The target was a glutathione S-transferase family protein from Acinetobacter: QKQQFKPTKPQDLQQYIYWMHYAEGSLMPLLVMTLVMNNVNKHVPWLIQPVAKKITEGVKANFVRPRMKDHISFLENYLAEHEYFAGDFSFADIQMSFPLEALQSRLQGKYPNIQAFLHRIQQRPAFQKAKQKGMGSNERNCADI

The starting design was a 63-residue minibinder: QFSAVDQVIAAAEYMGDDKAKKMAKELEKLMEKAEKNDGDIDLEEKVPQLGMELFQYLKAKAQ

In silico complex, binder last:
């Protein structure tokens, strides 16, 4: 069976389009905002760091974290009933992997379905083949000699 | 961690597009450089950026 990265069934295509936009429009902006706030804290002079920390922590705690928690809970519930985001594995799963991997360190021990999804992606034969190919290019070159 | 980027590289290899494979090799070299320079924020940001660029190219080719 040929690997298709874009679904053809209408139901799966509808989910594919939804999740492609969800990753960029709903999830990534909150991650970017977190990175910006962290950058502010890294680059302010020591004299104003306590004020800067209070402001940036306030933004993260009162704006970013509640919205991120809602998204993570929504995604956790979705992945309880779905192996992949849009039927069979597709580009939607790759698209969603980018923000979910960025969040992974913050999910420690709380969201098993998201963690299982990321593990499934990491363990795919195509992923394992790509890792072997990176190392095996040296072995292939040696074997050709 | 660059698991999403690794999947993009695997997709590029599976699809067999010559340009995509060339981009994937460049991306692999950048990832190796990032591993050797652990903590380099520029490299850690550039890898996902180039991964996303390759991903956009693959999406266009998969029509």
């Amino acid at each position: 069976q040929k690997q298709q990265f874009k679904p053809t069934k209408p139901q799966d295509l509808q989910q594919y389009i939804y999740w492609m936009h969800y990753a960029e429009g709903s999830l990534m902006p909150l991650l970017v905002m977190t990175l910006v706030m962290n950058n502010v804290n890294k680059h302010v002079p020591w004299l104003i760091q306590p004020v800067a920390k209070k402001i940036t922590e306030g933004v993260k705690a009162n704006f970013v974290r509640p919205r991120m928690k809602d998204h993570i809970s929504f995604l956790e519930n979705y992945l309880a009933e779905h192996e992949y985001f849009a039927g069979d594995f597709s580009f939607a799963d790759i698209q969603m992997s980018f923000p979910l991997e960025a969040l992974q360190s913050r999910l420690q021990g709380k969201y098993p379905n998201i963690q299982a999804f990321l593990h499934r992606i990491q363990q795919r034969p195509a992923f394992q083949k790509a890792k072997q190919k990176g190392m095996g290019s040296n072995e292939r070159n040696c074997a050709d000699i | 961690q660059f698991s999403a980027v690794d999947q993009v590289i695997a997709a590029a290899e599976y699809m067999g597009d010559d340009k995509a494979k060339k981009m994937a090799k460049e991306l692999e070299k950048l990832m190796e450089k990032a591993e050797k320079n652990d903590g380099d924020i520029d490299l850690e940001e550039k890898v996902p950026q180039l991964g996303m660029e390759l991903f956009q190219y693959l999406k266009a080719k998969a029509q």

The site was a largely helical surface, where the target's Phe5, Phe91, Ile94, Phe98 and Phe127 formed a hydrophobic patch bordered by charged residues such as Glu101 and Lys133. The binder lay against it mainly with its first and third helices. All structures and effects on binding here were computed, so they are informed guesses rather than measurements.

## Candidate 1: K59F

Our model estimated that K59F greatly diminished binding. Lys59, in the binder's third helix, had rested against the target's Met20 and Phe91 and hydrogen-bonded to Gln95. Phenylalanine cannot make that bond and is bulkier, which may explain why no reliable pose emerged.

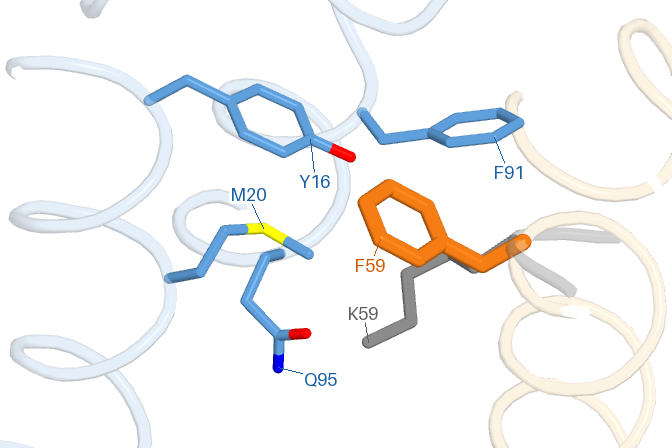
K59F laid onto the earlier pose, with the old side chain gray, the new one orange, and the target's residues, including Met20, Phe91 and Gln95, blue. The close-ups each come from a single predicted structure, whose polar contacts are dashed; the description keeps to bonds found in a majority of the models.

## Candidate 2: Q63R

Scoring Q63R suggested essentially unchanged binding. The binder's terminal Gln63 had hydrogen-bonded to the target's Lys6, whereas arginine found no lasting partner. That bond apparently mattered little, and the starting design stayed in place.

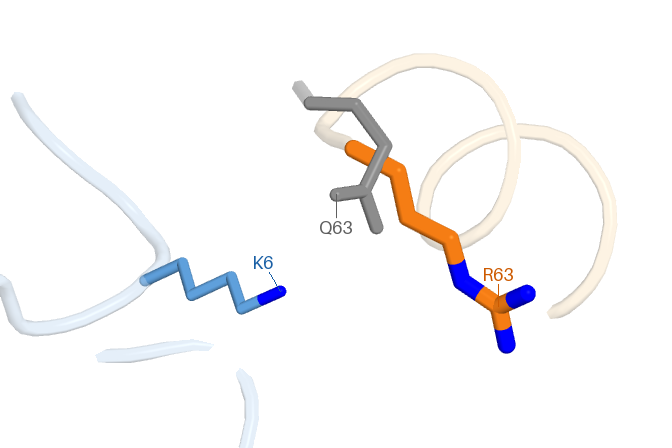
Q63R beside the target's Lys6.

## Candidate 3: F2N

In the F2N variant, the binder's predicted hold was about the same. Both side chains, in the loop before the first helix, only grazed the target's Glu101. The pose shifted and the binder's Gln7 lost contact with the target's Phe127, at no evident cost. The substitution was not kept.

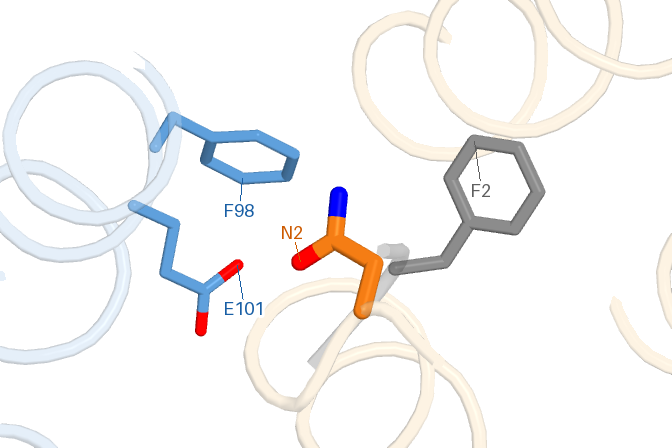
F2N near the target's Phe98 and Glu101.

## Candidate 4: A10P

Consider A10P. Relative to the best design so far, predicted affinity fell sharply. Ala10, midway along the binder's first helix, had sat against the target's Ala126. Proline tends to kink a helix, and the model could not place this variant with confidence.

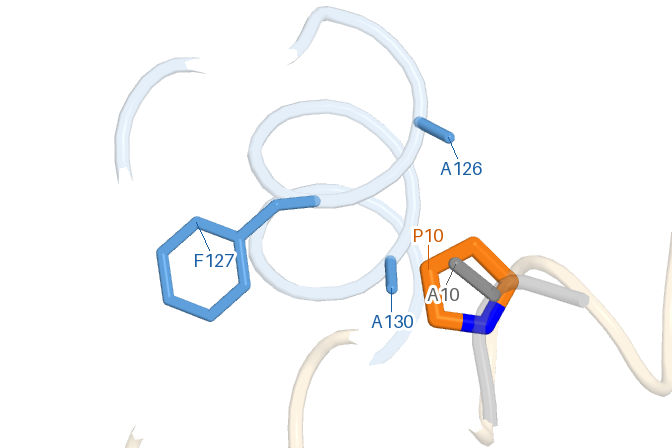
A10P laid onto the earlier pose, by the target's Ala126, Phe127 and Ala130.

## Candidate 5: A10I

The model estimated that A10I severely weakened binding. Again, no dependable pose replaced the alanine's contact with the target's Ala126. Taken with the proline result, this suggested a close approach that needs a small, helix-friendly residue.

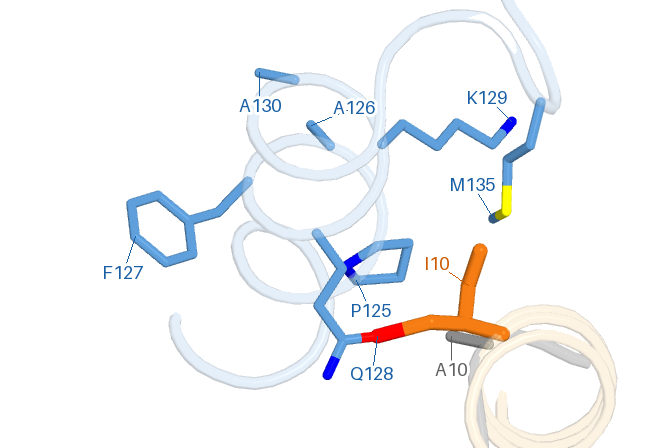
A10I among the target's Ala126, Phe127 and Ala130.

## Candidate 6: D6Y

Scoring D6Y suggested better binding. Asp6, in the binder's first helix, had touched only the target's Phe127; tyrosine kept that contact and extended to Ala130 and Lys131. The binder's Ser3 also gained a hydrogen bond to the target's Gln122. A broad ring probably covered this nonpolar surface better than a short carboxylate did. This became the best design so far.

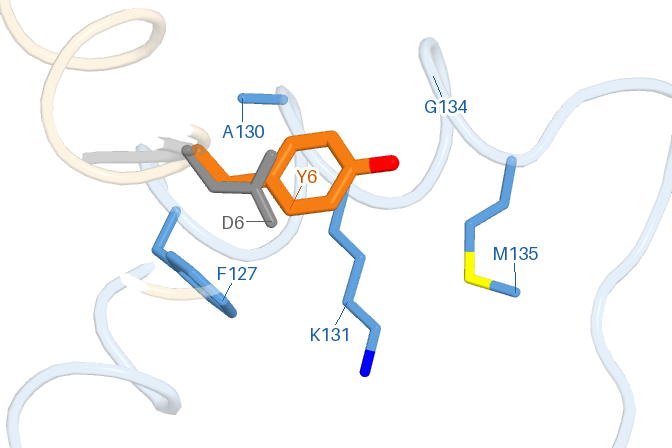
D6Y with the target's Phe127, Ala130 and Lys131.

## Candidate 7: E28R

In the E28R variant, the modelled hold on the target was much weaker. Glu28, in the binder's second helix, had only brushed the target's Lys133. Arginine lay against Lys133 and Ala130 and hydrogen-bonded to the Ala130 backbone. Those added contacts did not explain the loss, but placing a positive charge beside a lysine might.

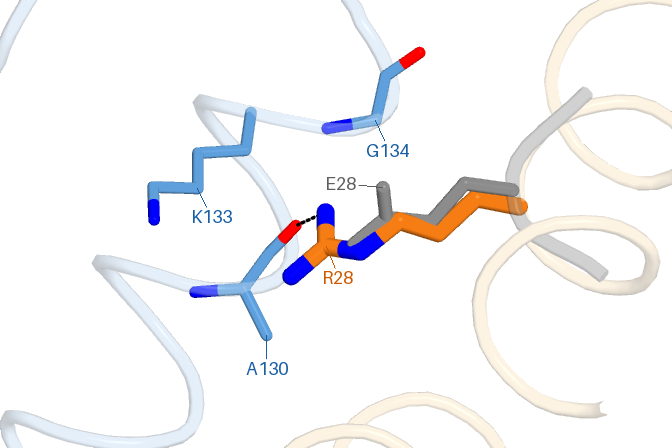
E28R next to the target's Ala130, Lys133 and Gly134.

## Candidate 8: F55R

With F55R, predicted affinity dropped far below that of the best design so far. Phe55, in the binder's third helix, had nestled against the target's Phe91, Ile94 and Gln95. Arginine gave no trustworthy pose, plausibly because its shape and charge suited that mostly hydrophobic spot poorly.

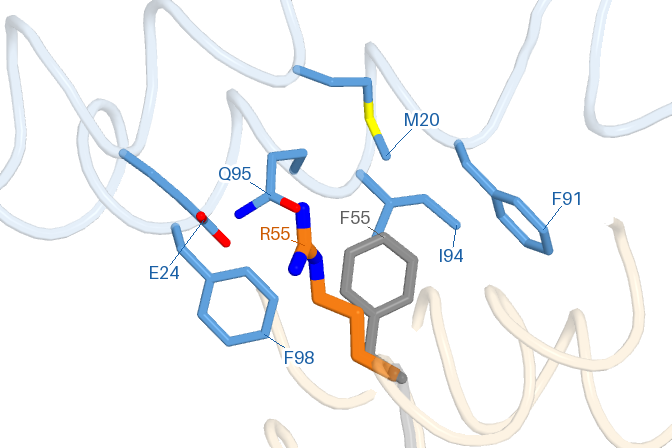
F55R laid onto the earlier pose, among the target's Phe91, Ile94, Gln95 and Phe98.

## Candidate 9: E13Q

Our model estimated that E13Q diminished binding. Glu13, in the binder's first helix, had formed a salt bridge with the target's Lys133, while neutral glutamine made no steady contact. The binder's Ala62 also lost touch with the target's Phe91. Since the two side chains are similar in size, the missing charge was the likely cause.

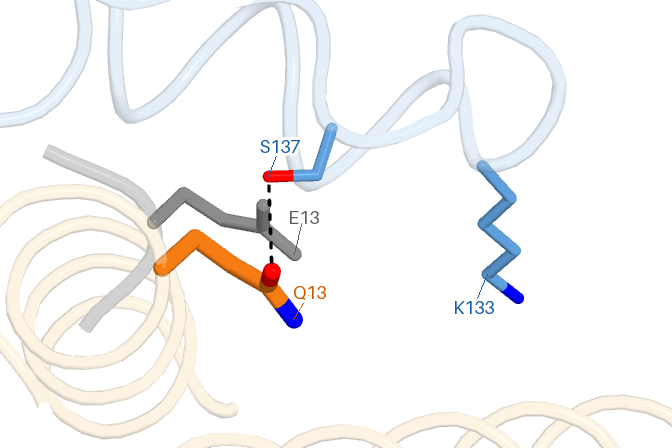
E13Q near the target's Lys133 and Ser137.

## Candidate 10: L58D

Scoring L58D suggested far poorer binding. In the best design so far, Leu58 of the binder's third helix leaned on the target's Phe91. With aspartate the pose became uncertain, perhaps because a short, charged side chain gives up water without offering the ring much nonpolar surface.

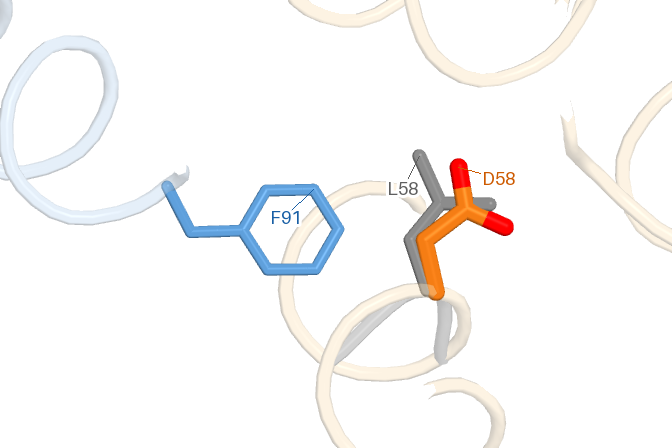
L58D laid onto the earlier pose, beside the target's Phe91.

## Candidate 11: A4I

In the A4I variant, the predicted hold was far weaker. Ala4, early in the binder's first helix, had touched the target's Phe98 and made a backbone hydrogen bond to Glu101. Isoleucine kept both and also pressed on Ile94 and Ser97, but the binder's Ser3 lost its hydrogen bonds to the target's Glu101 and Gln122. The extra bulk may have pried the end of the helix away.

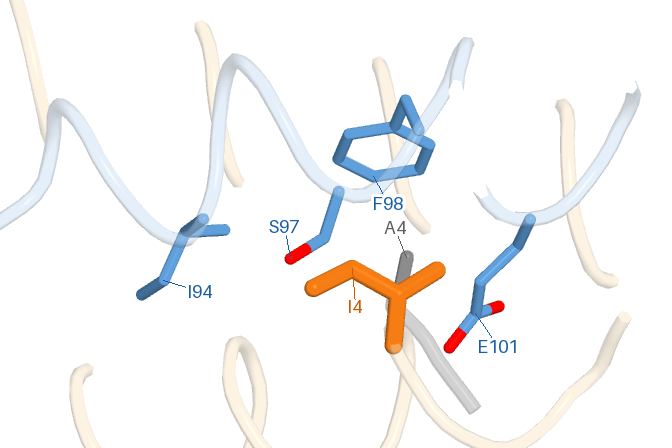
A4I against the target's Ile94, Ser97, Phe98 and Glu101.

## Candidate 12: F55A

Consider F55A. Against the best design so far, computed affinity was greatly lowered, and the binder had no convincing placement. A methyl group presumably left empty the space that the ring had filled against the target's Phe91, Ile94 and Gln95.

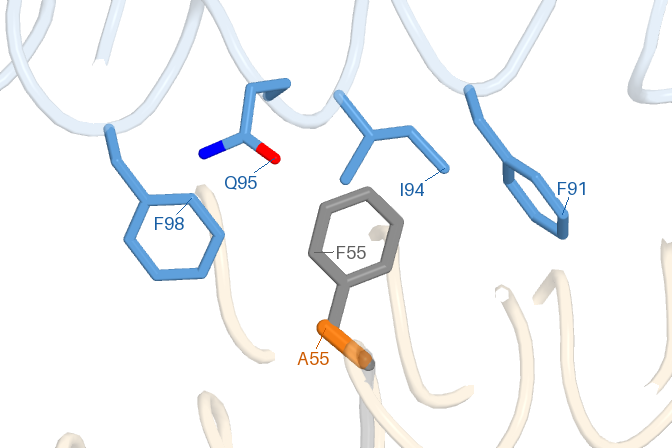
F55A laid onto the earlier pose, facing the target's Phe91, Ile94, Gln95 and Phe98.

## Candidate 13: F55W

The model estimated that F55W also cut binding sharply, leaving the pose unresolved. Tryptophan is aromatic too, but may have been too large for the space by the target's Phe91 and Ile94. With a charged, a smaller and a larger residue all faring badly, this position appeared to need phenylalanine's particular fit.

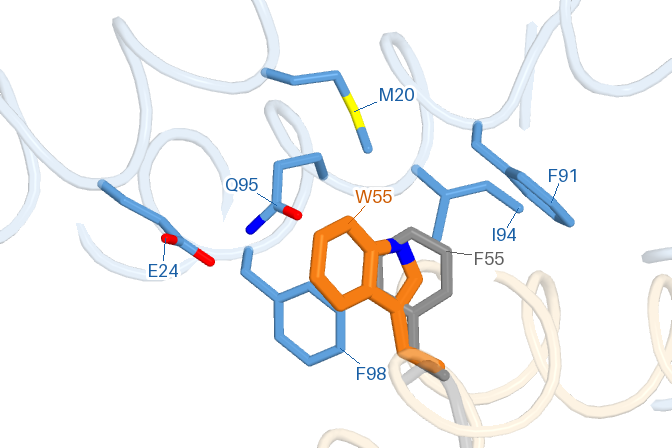
F55W laid onto the earlier pose, among the target's Met20, Phe91, Ile94 and Phe98.

## Candidate 14: P48F

Scoring P48F suggested stronger binding. Pro48, in the binder's third helix, had made no consistent contact, whereas phenylalanine reached the target's Phe98. Added aromatic packing was a likely reason, though removing a proline from the helix may also have helped. The design with both D6Y and P48F became the best so far.

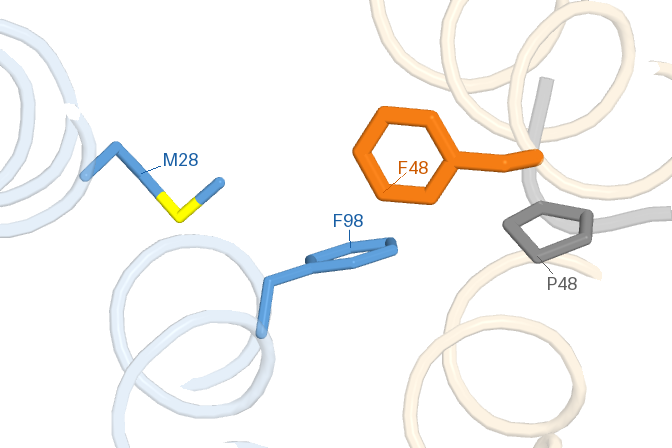
P48F by the target's Met28 and Phe98.

## Candidate 15: Q7L

In the Q7L variant, the expected hold on the target was weaker. Like Gln7 in the binder's first helix, leucine lay against the target's Ile94, Ile121 and Phe127, but it could not hydrogen-bond to the Ile121 backbone. That loss apparently outweighed a new salt bridge between the binder's Lys59 and the target's Glu24.

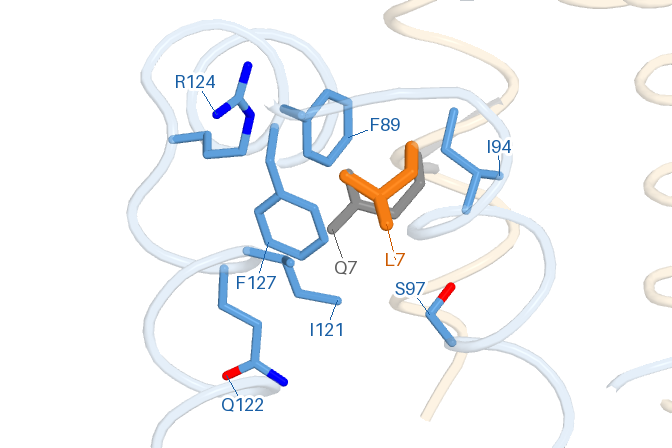
Q7L surrounded by the target's Ile94, Ile121, Arg124 and Phe127.

## Candidate 16: M15N

With M15N, predicted affinity fell well below that of the best design so far. Met15, in the binder's first helix, had rested on the target's Phe5. Asparagine is shorter, polar and less comfortable in a helix, any of which could explain the lack of a credible pose.

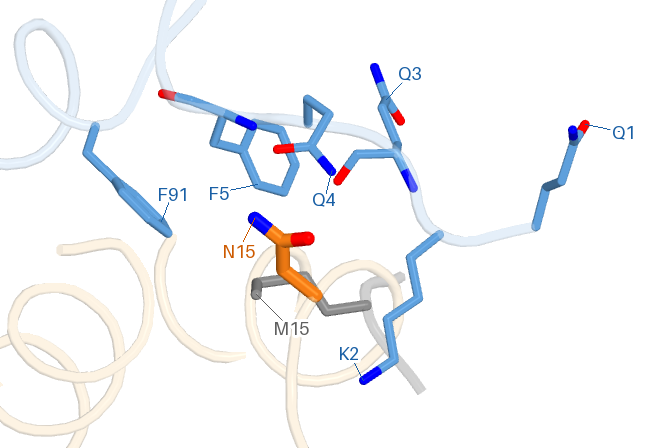
M15N near the target's Gln3, Phe5 and Phe91.

## Candidate 17: A4L

Our model estimated that A4L greatly reduced binding. Leucine touched the target's Ile94 and Phe98 but gave up the alanine's contact with Ser97 and its backbone bond to Glu101. The binder's Val8 and Met52 came off the target's Phe98, and its Gln7 stopped packing against the target's Ile121. New contacts from the binder's Ser3 and Ala62 did not compensate. As with isoleucine, there seemed to be too little room.

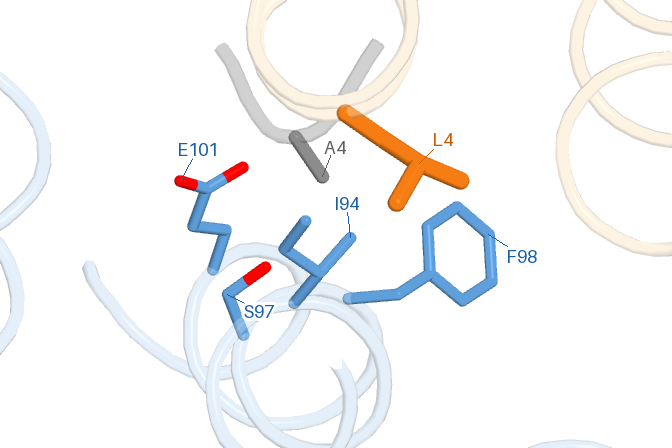
A4L with the target's Ile94, Ser97, Phe98 and Glu101.

## Candidate 18: A11E

Scoring A11E suggested much poorer binding. Ala11, in the binder's first helix, had been tucked against the target's Phe5. Glutamate yielded no well-defined pose, probably because it brought both bulk and charge into a snug nonpolar contact.

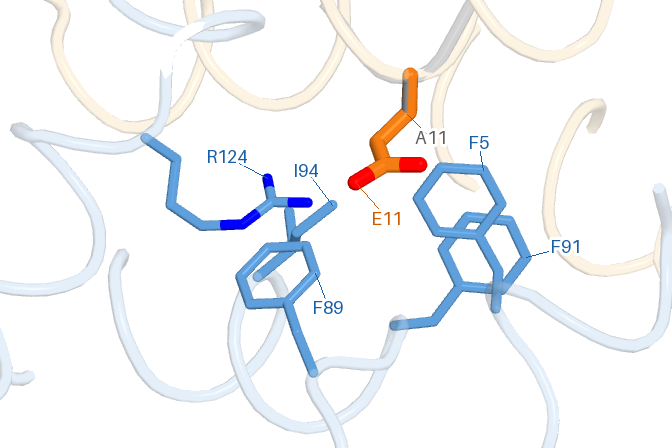
A11E laid onto the earlier pose, near the target's Phe5, Phe89, Phe91 and Arg124.

## Candidate 19: Y14E

In the Y14E variant, the predicted hold was stronger. By this stage Tyr14, in the binder's first helix, touched only the target's Phe5. Glutamate kept that contact, reached Gln3 and Ala126, and formed a salt bridge with Arg124. The binder's Gln7 gained a hydrogen bond to that same arginine, and its Glu28 replaced Glu13 as the partner of the target's Lys133. Pairing with the arginine probably drove the gain, and the substitution was kept.

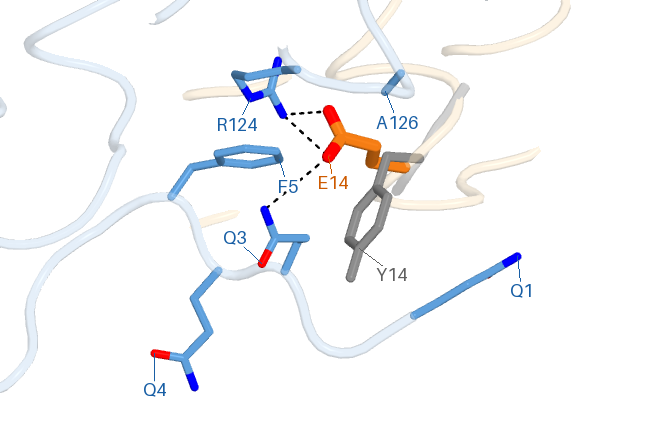
Y14E with the target's Gln3, Phe5, Arg124 and Ala126.

## What the predictions favored

The best design overall carried D6Y, P48F and Y14E. Its modelled interface was confident, and it was predicted to bind far better than the starting design.

Its sequence was: QFSAVYQVIAAAEEMGDDKAKKMAKELEKLMEKAEKNDGDIDLEEKVFQLGMELFQYLKAKAQ

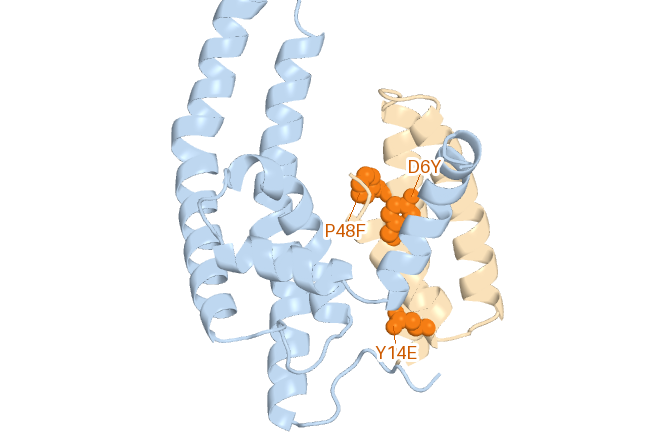
The final complex, with the target pale blue, the binder pale orange and the side chains changed from the start as orange spheres.

The predictions favored close hydrophobic packing at the center. On the binder, that meant Phe55 and Leu58 against the target's Phe91, and Met15 against the target's Phe5. Aromatic rings paid off where there seemed to be surface left to cover, at binder position 6 over the target's Phe127 and position 48 over its Phe98. Binder positions 4, 10 and 11 did best as alanine.

Polar side chains were favored where they had a partner: the binder's Gln7 with the target's Ile121 backbone, and its Lys59 with the target's Gln95. Glutamates suited the target's positive rim, at binder position 14 for Arg124 and at 13 or 28 for Lys133. Binder positions 2 and 63 tolerated the substitutions tried.

The predictions argued against enlarging those alanines, resizing Phe55, putting proline in the middle of the first helix, and replacing hydrogen-bonding side chains with nonpolar ones at positions 7 and 59. They also disfavored charged or polar groups in the binder's hydrophobic contacts at positions 11, 15, 55 and 58, and a positive charge beside the target's Lys133.